The target is a bacterial ACT domain-containing protein.

Target sequence: MQADNRRAADLDRIVHWPEDSTMTCSISRVEYFHTTIKDRPGEAYKFLSQLALLRINLLAFNAAPINPTDTKITIFPENPKFMKNEASRAGLYLEGPHPALLVQCDDRLGALADIHLHIYEANVNVESASGVTDGRGAFGYVIHVKKEDFEKAAEALGI

Starting minibinder: MSEEEIEALKEFIIRMINEINNLIDTSKDEEIVEELMDNPKFQKFEKLAVSALSDLPEEFEEMSKKEGKELEKEMEELYEEYKKKFEESNQ

This is the structural model for those sequences.
Amino acid sequence: MQADNRRAADLDRIVHWPEDSTMTCSISRVEYFHTTIKDRPGEAYKFLSQLALLRINLLAFNAAPINPTDTKITIFPENPKFMKNEASRAGLYLEGPHPALLVQCDDRLGALADIHLHIYEANVNVESASGVTDGRGAFGYVIHVKKEDFEKAAEALGI
Amino acid sequence: MSEEEIEALKEFIIRMINEINNLIDTSKDEEIVEELMDNPKFQKFEKLAVSALSDLPEEFEEMSKKEGKELEKEMEELYEEYKKKFEESNQ
């Protein structure tokens, strides 16, 4: 029974791939927001300190330069409605929400390939993906697809 | 406000953010944290902090002119009030 963690399944779905019944992945629909900061020392620290002051918890965070002076911040809040409300109240402009897929699995060689196989079989192009291990036997993996392909990708992954 | 006074206020804001975040991070009393987060003076400080650190110069200057020094005093008092509450709760 791949749904034994039903409390978590209110927000995501537990998936067991047939060839490795001992491996579990939690795959969920998540939302993210964009903003821009200056590309100079201390700006990410200041931005993240503001989020902490507003008590906004993150699932993931990405910062990448978009030109010589600016860095694009992408943030994946634990609670998107809370973040949107608090940011609006405090005057922090965030562009979003936008959908993405979050995968949390036991760290196993081939787990990412299995996920991408499902998306490939649904004829969906992955625009970008980023993964990171916690160093303790698990990893997180964020997948971006075109908005028009999002539901198809999610269905392919069983959510 | 002079440029010197503006920079001093921004420096205060950054210091206060760090002090409050540390105070909350070391707390185990979620009820007191919720009380602080609902405090109108704190919510006003949150808006000031966002305007100061998000490069919103017109909004920040307007807030600074109207309430900058009074808000500094209010936040120092609020910080000390909650520091005491958290210390008593953690004992």

All structures here are predicted, and each effect on binding is computed from them rather than measured.

What happens with N21L, which trades a polar amide for a hydrophobic side chain in the binder's first helix?

Result: Predicted affinity falls. N21 hydrogen-bonds to the backbone of target S49 and L53, which a leucine side chain cannot do, and that probably explains the loss. The leucine rests against target L53 and R55 in a shifted pose. The swap is dropped.

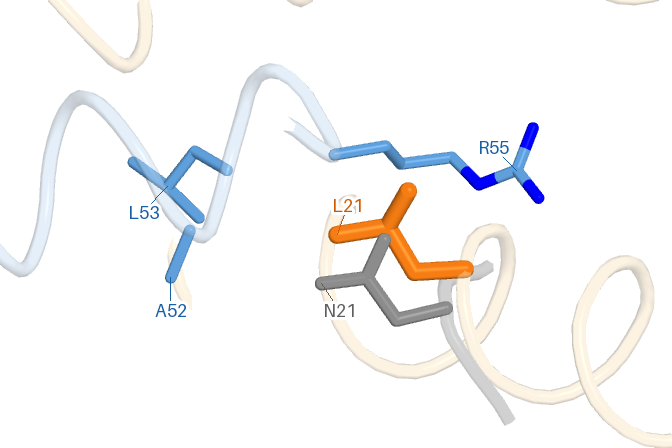
N21L, with the old binder overlaid on the new pose, the old side chain gray, the new one orange, and target A52, L53 and R55 blue. The close-ups each come from a single predicted structure, whose polar contacts are dashed; the text follows the consensus of the predictions, so the two can differ.

How does the binder fare with three new aromatics, E46F and A49W in helix 3 and S54Y in the following loop?

Result: They are expected to hurt badly, and no reliable pose emerges. The swaps remove E46's salt bridge to target R89 and S54's hydrogen bond to target Q50. Tryptophan may also crowd target Q50 and L53, which A49 only grazes, but no single swap can be blamed.

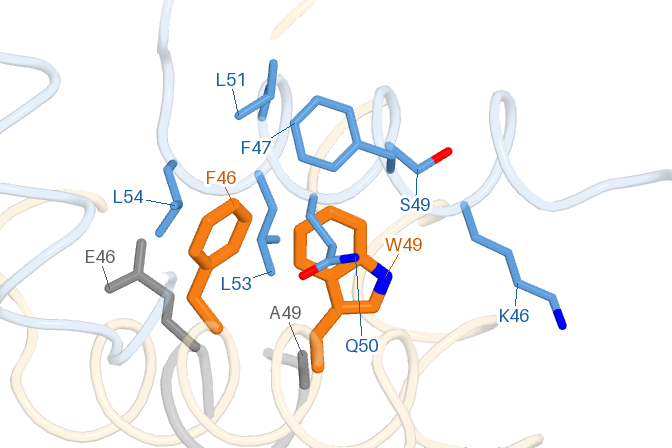
E46F and A49W, overlaid on the earlier pose, near target Q50, L53 and L54.

What does I17E, an added acid in helix 1, do?

Result: Predicted affinity falls steeply, and the binder has no clear placement. I17 lies against target S49 and L53, so glutamate probably puts a charge where a nonpolar contact is needed.

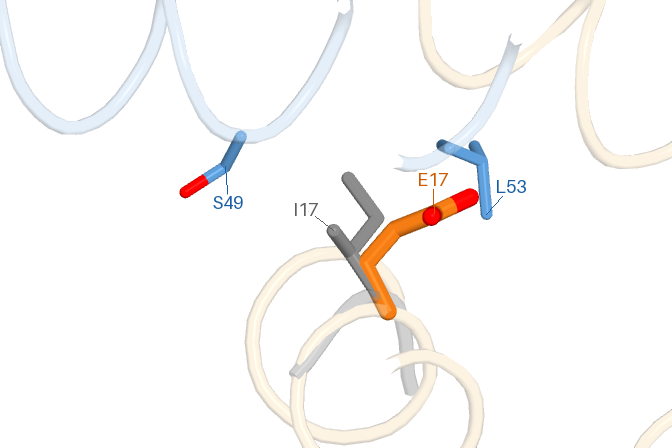
I17E, overlaid on the earlier pose, beside target S49 and L53.

What if N21R in helix 1 joins E46Q and A49D in helix 3?

Result: A large loss of affinity is predicted, with no dependable pose. Arginine may be too long to reproduce N21's bonds to the target backbone, while aspartate brings a charge near hydrophobic target L53. This step cannot separate the three effects.

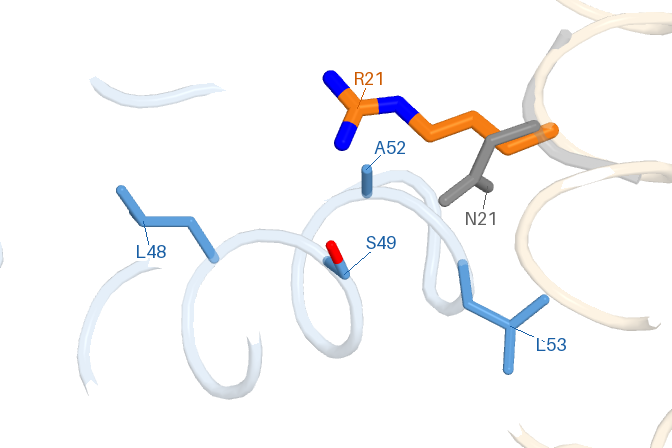
N21R, overlaid on the earlier pose, with target L48, S49, A52 and L53.

How does the small, polar replacement V50S in helix 3 turn out?

Result: It is expected to hurt greatly, so the starting sequence remains the best design so far. V50 nestles against target A90, G91 and L92. With serine the pose becomes uncertain, suggesting that this nonpolar contact anchors the helix.

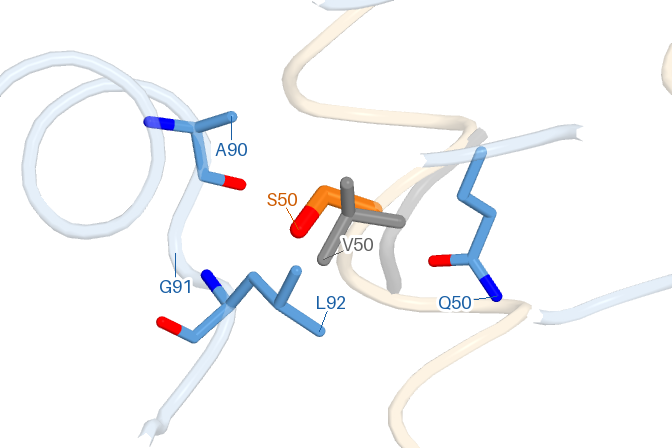
V50S, overlaid on the earlier pose, with target Q50, A90, G91 and L92.

What comes of E11L, which removes a charge from helix 1?

Result: Predicted affinity rises, and the swap is kept. Neither side chain touches the target consistently, but the pose shifts. Binder N21 gains a hydrogen bond to target R55, and F42 leans on that arginine, while some contacts with target S49 and L53 disappear. The benefit looks indirect, perhaps reflecting leucine's preference for helices.

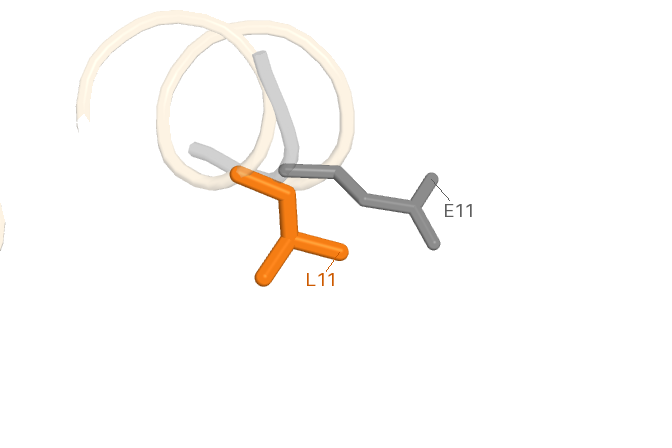
E11L, with the old binder overlaid on the new pose and no target residue near enough to draw.

What about F42E and E46L in helix 3, together with D55E in the loop beyond?

Result: Predicted affinity drops sharply, leaving no trustworthy pose. In the best design so far, F42 and E46 both engage target R55, through packing and a salt bridge respectively, and D55 pairs with target R40 and K46. Disturbing all of these together is the likely cost.

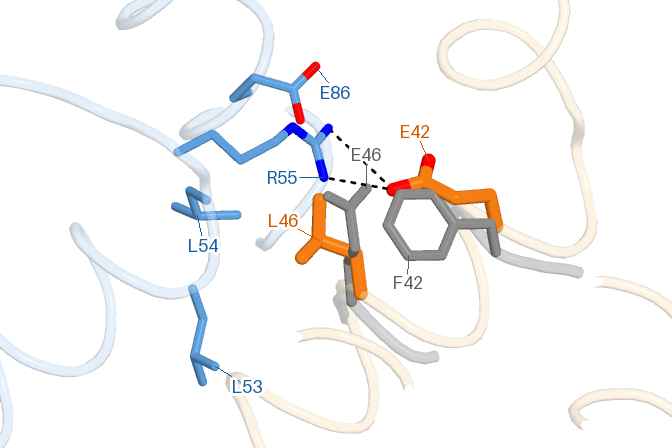
E46L and F42E with target L53, L54, R55 and E86.

Does N18E, which turns an amide in helix 1 into a longer acid, change anything?

Result: It is expected to help and is carried forward. Both side chains only brush target L53, and binder L53 loses its contact with that same residue. The contacts do not explain the gain.

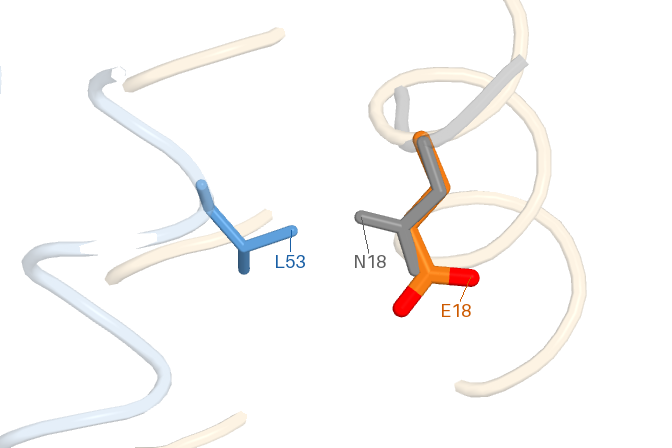
N18E beside target L53.

What happens when E46Q alone neutralizes a charge in helix 3?

Result: Predicted affinity holds about level, and the swap is not kept. Glutamine gives up a salt bridge to target R55 but escapes the like charge of target E86, and it hydrogen-bonds to target R89 and the backbone of target L53. Binder D25 takes over the pairing with R55. Gains and losses seem to cancel.

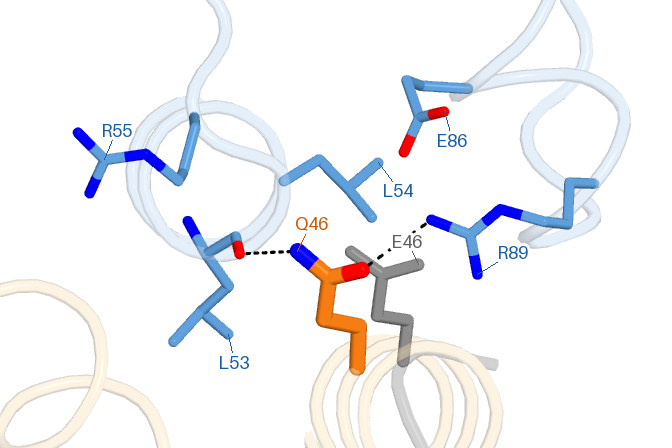
E46Q among target L53, L54, R55, E86 and R89.

And if E46Q comes with I13A in helix 1 and K28S in the loop after that helix?

Result: Predicted affinity rises, and all three join the best design so far. The contacts change as in the previous step, with an added backbone hydrogen bond between binder Q43 and target R89. Binder positions 13 and 28 have no lasting target contact. Since E46Q alone is neutral, one or both probably contribute indirectly.

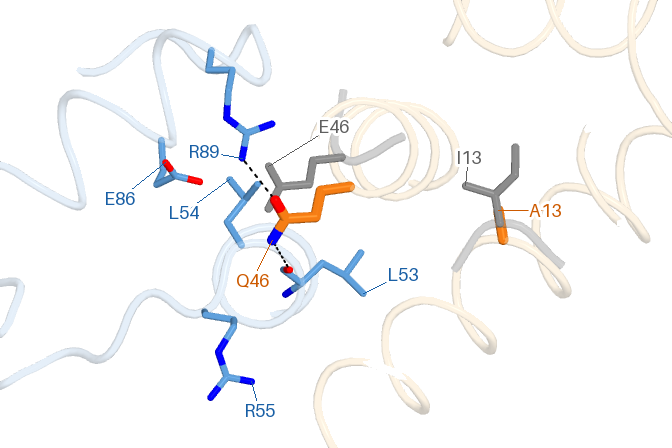
E46Q and I13A, with target L53, L54, R55, E86 and R89.

What does enlarging the binder's own L53 at the end of helix 3, as L53W, do?

Result: The swap is expected to hurt. Leucine sits against target S49 and Q50, whereas tryptophan keeps Q50 but leaves S49 for target Y45 and K46. A backbone hydrogen bond between binder N21 and target R55 also goes, so the ring may nudge the binder out of its fit.

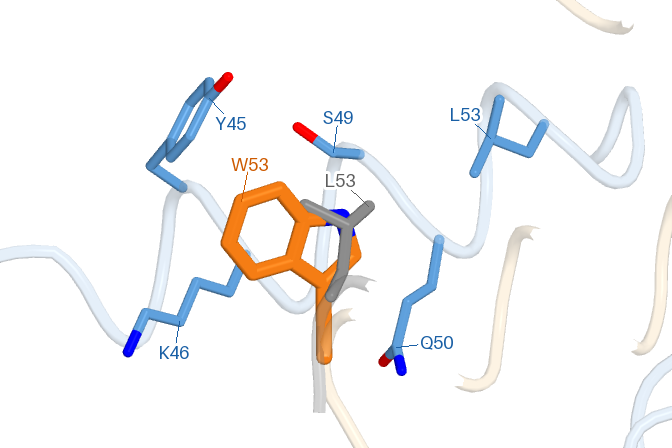
Binder L53W with target Y45, K46, S49, Q50 and L53.

How does N21D, similar in shape but negatively charged, fare in helix 1?

Result: Predicted affinity falls. Aspartate forms a salt bridge with target R55, but the hydrogen bonds that asparagine makes with that residue, including one involving backbone, are lost. With binder D25 already paired to R55, an amide that both donates and accepts may be worth more than another charge.

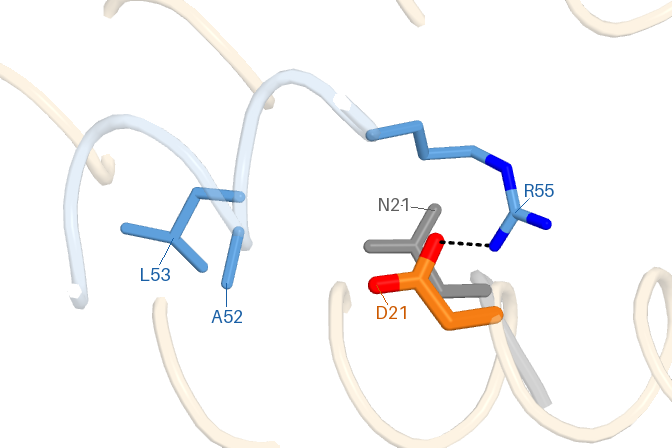
N21D with target A52, L53 and R55.

What follows from three conservative swaps, K47R and V50I in helix 3 and S54A just past it?

Result: They are expected to hurt severely. Binder positions 47 and 54 stay at the fringe of the interface. Isoleucine at 50 gains target L53 and loses target A90, which may signal a poorer fit, though such modest changes do not clearly explain so large a loss.

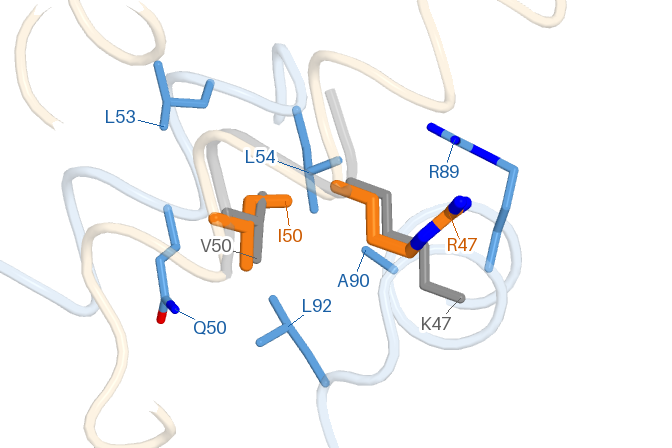
V50I and K47R with target Q50, L53, L54, R89, A90 and L92.

What is the effect of Q43K, a new positive charge in helix 3?

Result: Predicted affinity is essentially unchanged, so Q43 stays. Either residue lies against target R89 and shares a backbone hydrogen bond with it, a contact that seems indifferent to which of these long side chains is present.

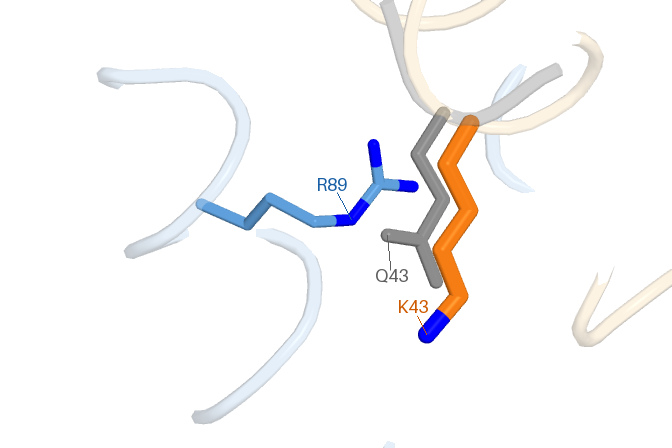
Q43K beside target R89.

What if N21E in helix 1, V50A in helix 3 and the loop swap D55Q come together?

Result: Predicted affinity plunges, and the pose is unresolved. Glutamate replaces the amide that bonds to target R55, alanine shrinks a hydrophobic contact, and glutamine cannot form a salt bridge with target R40. Any of these could contribute.

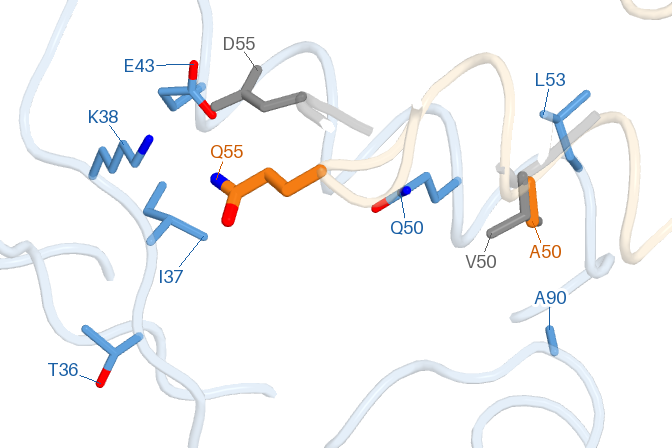
V50A and D55Q, overlaid on the earlier pose, with target residues including K38, E43, Q50 and A90.

How does helix 3 respond to K47R, A49S and V50S?

Result: A large fall in affinity is predicted. Serine at 50 keeps target L54 but loses valine's packing with target Q50, A90 and L92, echoing the earlier V50S step. Binder R47 also brings a like charge close to target R89, and binder Q46 loses its hydrogen bond there, so the damage may be shared.

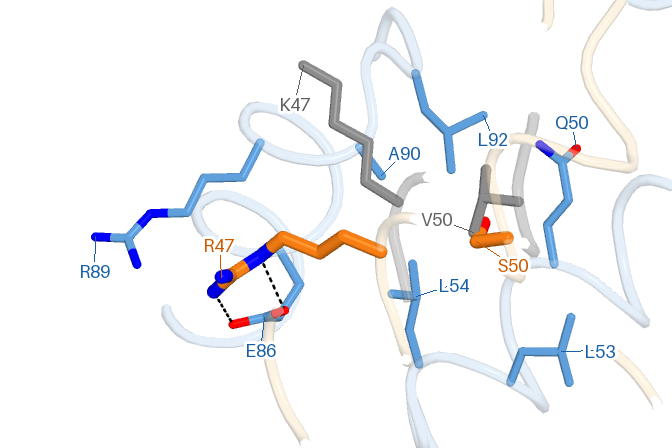
V50S and K47R with target Q50, L54, R89, A90 and L92.

What does D55N, which neutralizes an acid in the loop after helix 3, do?

Result: Predicted affinity stays about the same, and D55 is retained. Asparagine loses the salt bridge to target R40 but replaces a repulsion from target E43 with a hydrogen bond, apparently an even trade.

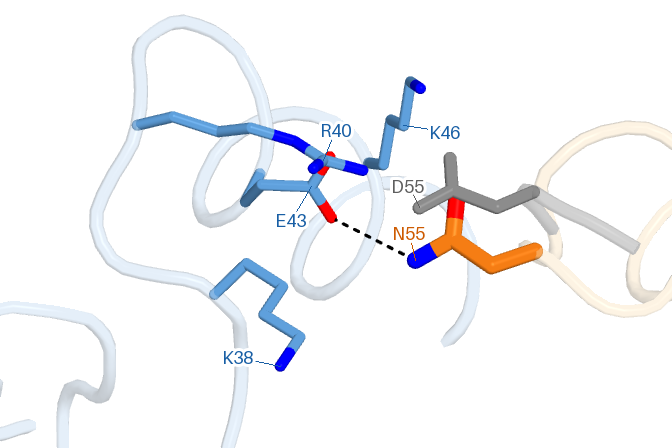
D55N with target K38, R40, E43 and K46.

The best design overall carries E11L, I13A, N18E, K28S and E46Q, and its predicted affinity is far above that of the start.

Final sequence: MSEEEIEALKLFAIRMIEEINNLIDTSSDEEIVEELMDNPKFQKFQKLAVSALSDLPEEFEEMSKKEGKELEKEMEELYEEYKKKFEESNQ

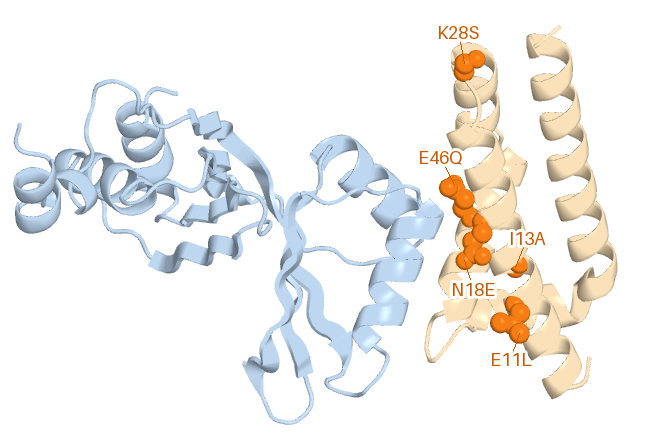
The final complex, with the target pale blue, the binder pale orange and the side chains that differ from the start as orange spheres.

Against this target, the predictions favor a hydrophobic core with polar contacts around it. Binder I17 covers target L53, V50 fits among target Q50, L54, A90 and L92, and binder L53 rests on target S49 and Q50. Valine is the safest choice at 50, since every design with serine, alanine or isoleucine there fares far worse, although only serine is tested alone.

Around that core, target R55 is best met by a neutral asparagine at binder position 21, supported by the charge of D25 and packing from I24 and M37. Binder Q43 and Q46 engage target R89, and D55 pairs with target R40. These three are more forgiving, tolerating lysine, glutamate and asparagine respectively.

The predictions argue against an acid at binder position 17, leucine or aspartate at 21, and tryptophan at 53. They also reward looking beyond the interface, because every gain includes a swap at a position with little or no target contact.